A nanobody against a TerB family tellurite resistance protein

The problem at this site is to cover exposed phenylalanines and leucines while accommodating the charged side chains among them and pairing with the backbone of an adjoining loop. The surface belongs to a TerB family tellurite resistance protein from the Bacteroidota/Chlorobiota group, and the binder is a nanobody. All structures and changes in binding described here come from computation, with nothing measured at the bench.

The target sequence is: MKINVIDGSNYFKGLLLLIRKDKEITEEEVALMKRIGRKLGFDPEFCDDAVREILDNQYIVDEPPIFSSKELAYRFIKDGIKLAFSDARLHPFEEQWLKHTAEKNGIDPGIFSDELKKVFDRNFSSSRLEIDDISIEF

The starting nanobody is: QLQLVESGGGLVQAGGSLRLSCTASGSIYLMGWFRQGPGKEREFVAHIDVILGLTYYVDSVKGRFTISRDNAKNTLYLQMNSLKSEDTAVYYCAALLYEGSGLELHWGKGTRVTVSS

This is the structural model for those sequences.
Amino acid sequence: MKINVIDGSNYFKGLLLLIRKDKEITEEEVALMKRIGRKLGFDPEFCDDAVREILDNQYIVDEPPIFSSKELAYRFIKDGIKLAFSDARLHPFEEQWLKHTAEKNGIDPGIFSDELKKVFDRNFSSSRLEIDDISIEF
Amino acid sequence: QLQLVESGGGLVQAGGSLRLSCTASGSIYLMGWFRQGPGKEREFVAHIDVILGLTYYVDSVKGRFTISRDNAKNTLYLQMNSLKSEDTAVYYCAALLYEGSGLELHWGKGTRVTVSS
Repeated sequence: MKINVIDGSNYFKGLLLLIRKDKEITEEEVALMKRIGRKLGFDPEFCDDAVREILDNQYIVDEPPIFSSKELAYRFIKDGIKLAFSDARLHPFEEQWLKHTAEKNGIDPGIFSDELKKVFDRNFSSSRLEIDDISIEF
Repeated sequence: QLQLVESGGGLVQAGGSLRLSCTASGSIYLMGWFRQGPGKEREFVAHIDVILGLTYYVDSVKGRFTISRDNAKNTLYLQMNSLKSEDTAVYYCAALLYEGSGLELHWGKGTRVTVSS
């Protein structure tokens, strides 16, 4: 799937906001986000800067991203749930923010519940992300 | 410090039945059963949505296994009928529950099921 740069930036930024919410970003999470940024086609320096900026900024306004398509927004919700559960815990902020993001993109509120059940059924061990099949068309 | 405690495992002949149970406390969102057979990775068996009572099963157990919950006892059950040798595994209870400031995943210690031919 190919997406525009605005959608790709919103996707990447949204996932960064999710992993930062507990203020404890692990080396594994940093490496994952750098891999995601490179997969999308962002420069390594942009990815490094974005990760460093999210770690340093204690007060980010967390406005839900709005994507150009519901399909992309649905993929974002799937990845968001997987990343939010990386430590076997979904914080109330992450849950509320993901539900709000779904709503802002016109996605049925039940979709969050359905995707959470799928992540649970996969034993939280699935390594594949939706973004692994996504690239930016510059 | 929540704990999930499974029981009901044991040795049973092929074609037989067992009922597993798992007791959990707290605000339960989703509960399910997983199993790990000899030389295999842990796999999903079934889940139940606590609010709506909706159930889902892996294809290999459909029509043979039934997941259910007794809200009064906070107990999850797995009724296993028409057991086959390939059902031999350690069965784990898992739950997503609200604890403190979030939704947390918890695992039980497991109960062994052995199906002999």

The target presents F85, L116, K117, F120 and D121 on helices, beside a loop running from A88 to H91. In the starting model, nanobody residues L30, F34, H47, A94, L96 and L105 gather around F120, while L103 and L105 make backbone hydrogen bonds with the loop. Two salt bridges join the binder's D49 and E104 to the target's K117 and R89, respectively.

The first round tries H47S, which ranks far lower than the start. Binder H47 lies against target F120 and hydrogen bonds to D121, whereas the serine variant has no reliable docking position. Serine is probably too short to replace a ring that serves both a nonpolar and a charged neighbour.

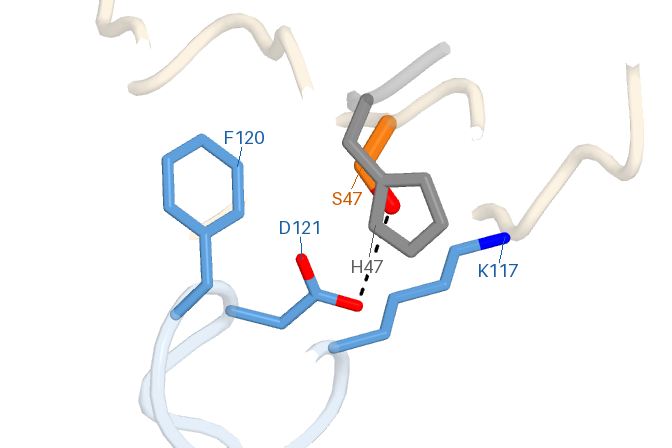
H47S beside target K117, F120 and D121, with the old side chain gray, the new one orange and target residues blue. Each close-up shows one of several predicted models, with close polar atoms joined by dashes; the description keeps to bonds found in a majority of the models.

Next comes L54D, which is predicted to bind better and becomes the running best. Neither leucine nor aspartate makes a lasting contact with the target, so the contacts do not explain the gain. An exposed position may simply suit a charged residue.

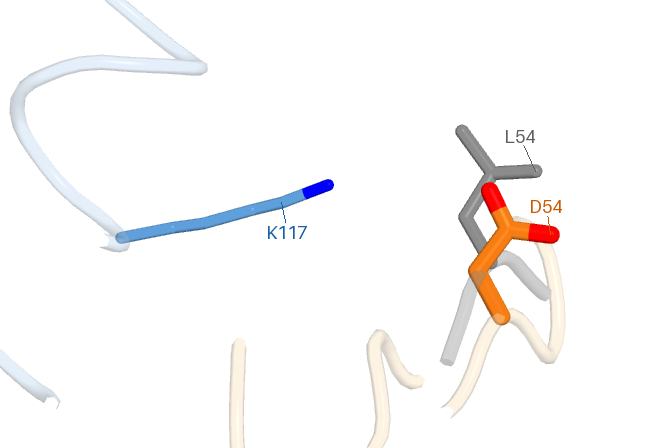
L54D, shown with target K117.

In the third round, L105N is expected to reduce affinity sharply. The binder's leucine fits against target A88, F120 and F124, with its backbone bonded to A88. With asparagine, no convincing complex emerges, presumably because a polar amide is costly to bury between aromatic rings.

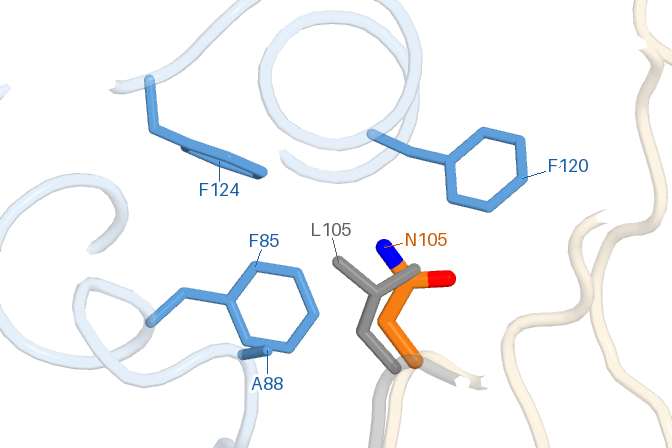
L105N among target F85, A88, F120 and F124.

Y29N also ranks far below the running best. The tyrosine hydrogen bonds to target S113 and rests on L116, and the asparagine variant cannot be placed with confidence. Losing those contacts is one possible cause, though a single substitution cannot separate that from a penalty for asparagine itself.

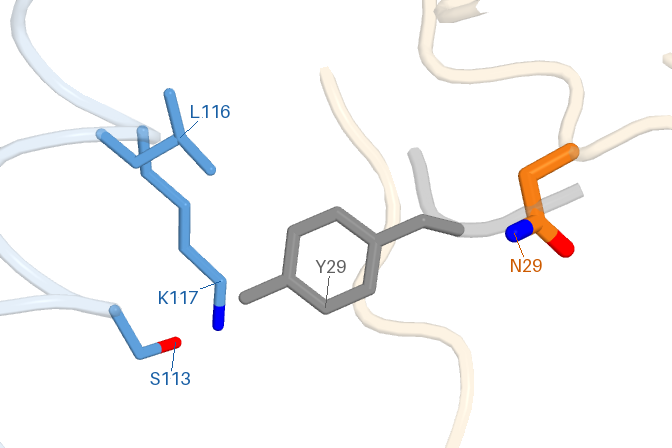
Y29N overlaid on the earlier design's pose, with target S113, L116 and K117.

Round five introduces G102V, which is expected to enhance affinity and is carried forward with L54D. Glycine only grazes target L90 and P92, while valine meets R89 and H91. Target R89 loses a hydrogen bond from binder S101 and its packing against E104, so the added nonpolar cover on the loop, or a stiffer backbone, seems to outweigh those losses.

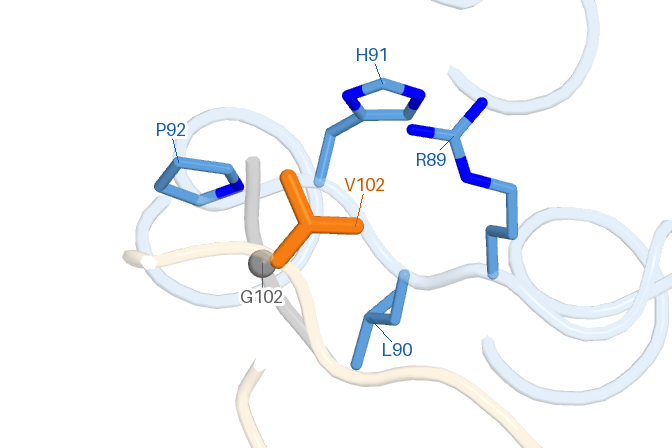
G102V alongside target R89, L90, H91 and P92.

With L103F, the nanobody is expected to be a weaker binder. Phenylalanine keeps the leucine's contacts with target F85 and L90, including the backbone bond, and also reaches L116. However, binder Y29 leaves S113 and L116, and H47 leaves K117, although E104 regains its packing on R89. The larger ring may be displacing its neighbours.

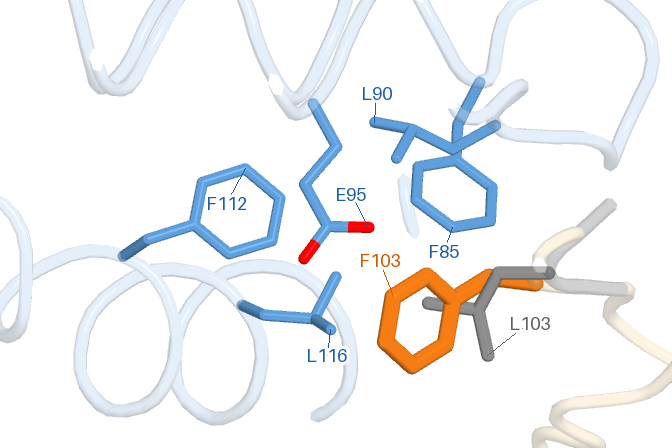
L103F with target F85, L90, E95, F112 and L116.

E104D, in round seven, is predicted to bind worse. The salt bridge to target R89 survives, and aspartate even adds packing against that arginine, so there is no obvious loss of contact. Glutamate's extra methylene may allow a more comfortable geometry for the charge pair.

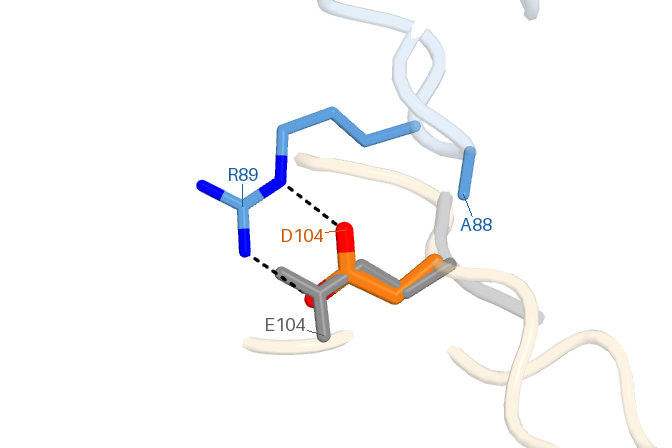
E104D next to target A88 and R89.

The eighth round tests L105F, which ranks about level with the running best and is not kept. The ring preserves the backbone bond to target A88 and the contacts with F120 and F124, but no longer packs against A88; nearby, binder E104 gains packing on R89. Set beside the asparagine result, this suggests that hydrophobic character matters more here than exact shape.

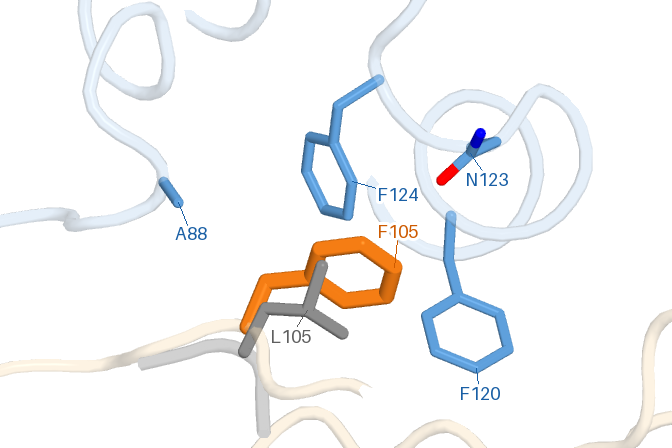
L105F amid target A88, F120, N123 and F124.

The pair Y29V/G100D ranks higher, and both mutations join the running best. Valine gives up the tyrosine's contacts with target S113 and L116, and binder position 100 has no persistent partner before or after. Elsewhere, binder Y98 settles against target E95 and L103 against L116, while L96 loses F120. Neither mutation can be credited alone, but the tyrosine is evidently dispensable in this setting, so its lost contacts are unlikely to be the whole explanation for Y29N.

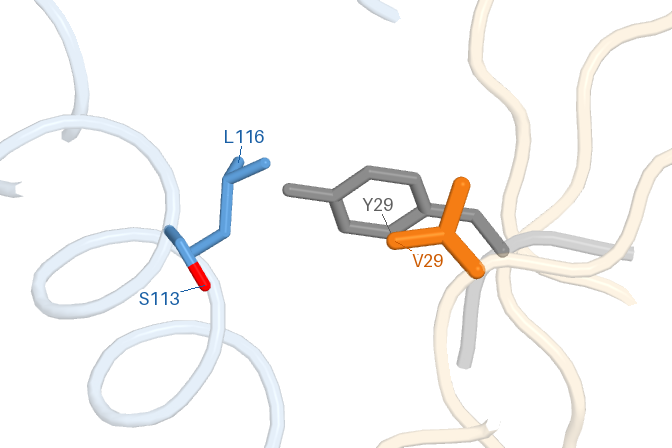
Y29V, shown with target S113 and L116.

In round ten, L30Y is expected to hurt binding badly. Like leucine, tyrosine touches target K117 and F120, and it adds a hydrogen bond to S113. Binder L96 recovers F120, but H47 and D49 stop packing against K117, and S101 comes away from target P92. The extra bulk probably disturbs more than the new bond repays.

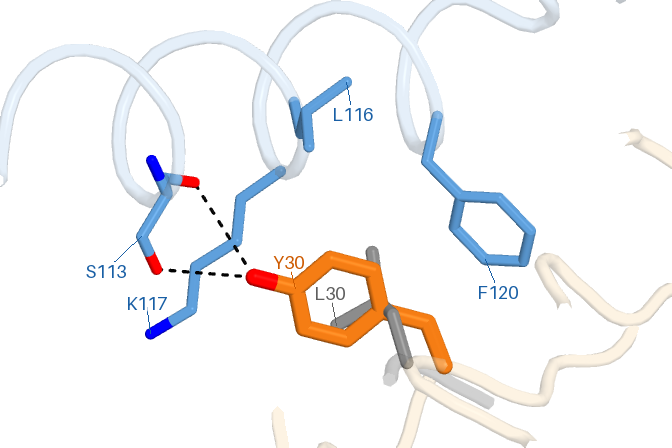
L30Y beside target S113, L116, K117 and F120.

V102P is predicted to bind much worse. The valine leans on target R89, whereas proline leaves the nanobody without a well-defined binding mode. Its ring restricts the backbone just before binder L103, which could spoil that residue's hydrogen bond with target L90.

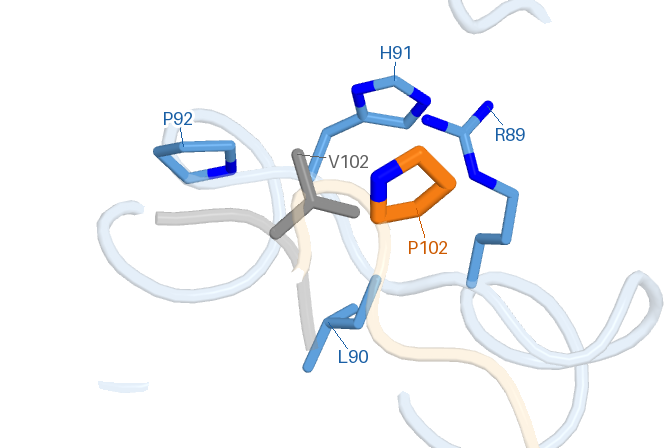
V102P superimposed on the earlier design's pose, with target R89, L90, H91 and P92.

Round twelve combines L30F/L105D and ranks far lower. Both leucines contact target F120, with L30 also touching K117 and L105 touching A88 and F124, and the variant yields no dependable pose. A charge in the aromatic patch is a likely culprit, but L30Y warns against the larger ring too, and the effects cannot be separated.

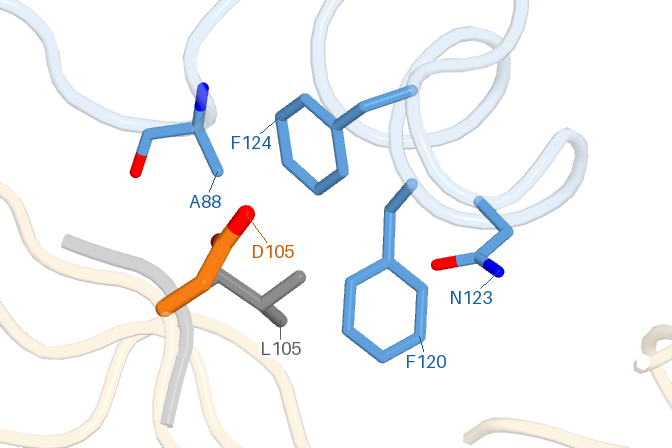
L105D overlaid on the earlier design's pose, with target A88, F120, N123 and F124.

A large drop in affinity is expected for D49F. The aspartate lies against target K117 and forms a salt bridge with it; with phenylalanine, the placement of the nanobody becomes uncertain. The mutation removes the lysine's countercharge and adds bulk, and either could matter.

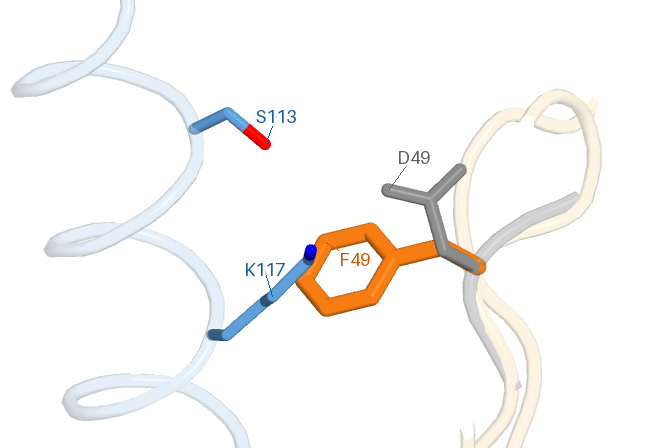
D49F placed on the earlier design's pose, with target S113 and K117.

M31W/S101I is expected to give a much weaker binder. Binder residue 31 only brushes target F120 in either form, and isoleucine touches P92 as serine does. The differences lie elsewhere: binder L96 regains F120, but H47, Y98 and L103 lose their packing on target K117, E95 and L116, respectively. One or both larger side chains may be shifting the binding loops.

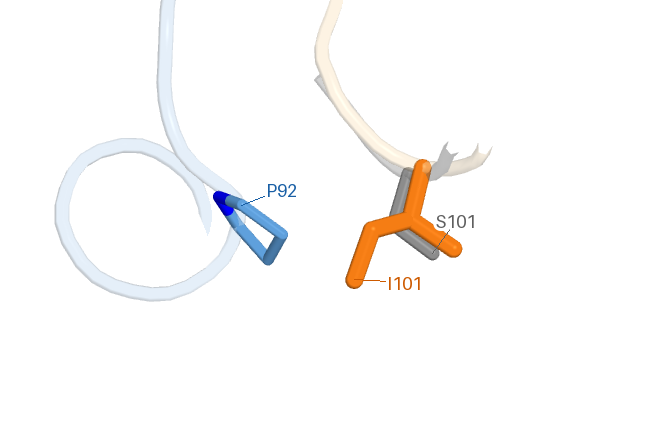
S101I next to target P92.

D49S/S101R ranks far lower than the running best. It replaces the binder's salt-bridge partner for target K117 and the small residue against P92, and no trustworthy complex results. Together with D49F, this is consistent with a need for the negative charge, though the arginine may carry its own penalty.

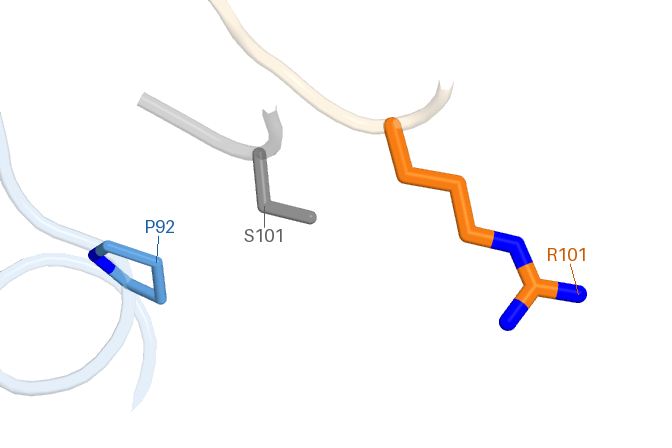
S101R superimposed on the earlier design's pose, with target P92.

The best design overall carries Y29V/L54D/G100D/G102V. It ranks far higher than the start, and its interface is predicted with moderate confidence.

Its sequence is: QLQLVESGGGLVQAGGSLRLSCTASGSIVLMGWFRQGPGKEREFVAHIDVILGDTYYVDSVKGRFTISRDNAKNTLYLQMNSLKSEDTAVYYCAALLYEDSVLELHWGKGTRVTVSS

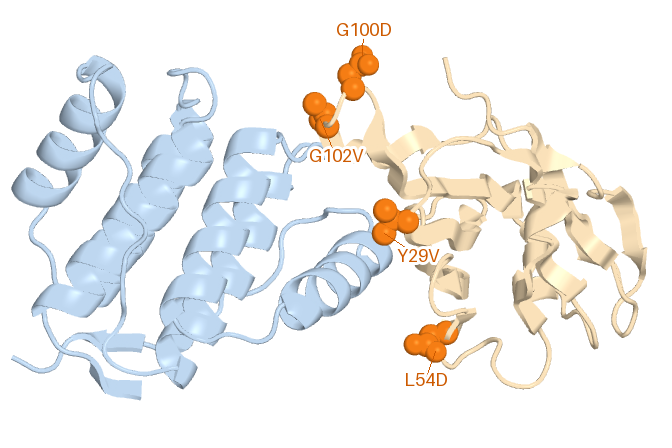
The whole final complex, with the target pale blue, the binder pale orange and side chains that differ from the start as orange spheres.

The predictions favor a binder that closely surrounds target F120, using leucine at 30, histidine at 47 to bond with D121 as well, and leucine or phenylalanine at 105. Binder F34, F44, A94, L96, Y98 and W107 complete the interface, though their preferences are untested. Along the target loop, the predictions favor backbone pairing through 103 and 105, with valine at 102 and leucine at 103. Target K117 and R89 are best met by aspartate at 49 and glutamate at 104. Away from direct contact, aspartate is favored at 54, as is the combination of valine at 29 and aspartate at 100.

The changes to avoid are polar residues at 105, serine at 47, asparagine at 29, proline at 102, loss of the acid at 49 and shortening of the acid at 104. Aromatic rings at 30 or 103, and added bulk at 31 and 101 together, are also disfavored: on this surface, a larger side chain is often predicted to cost its neighbours their contacts.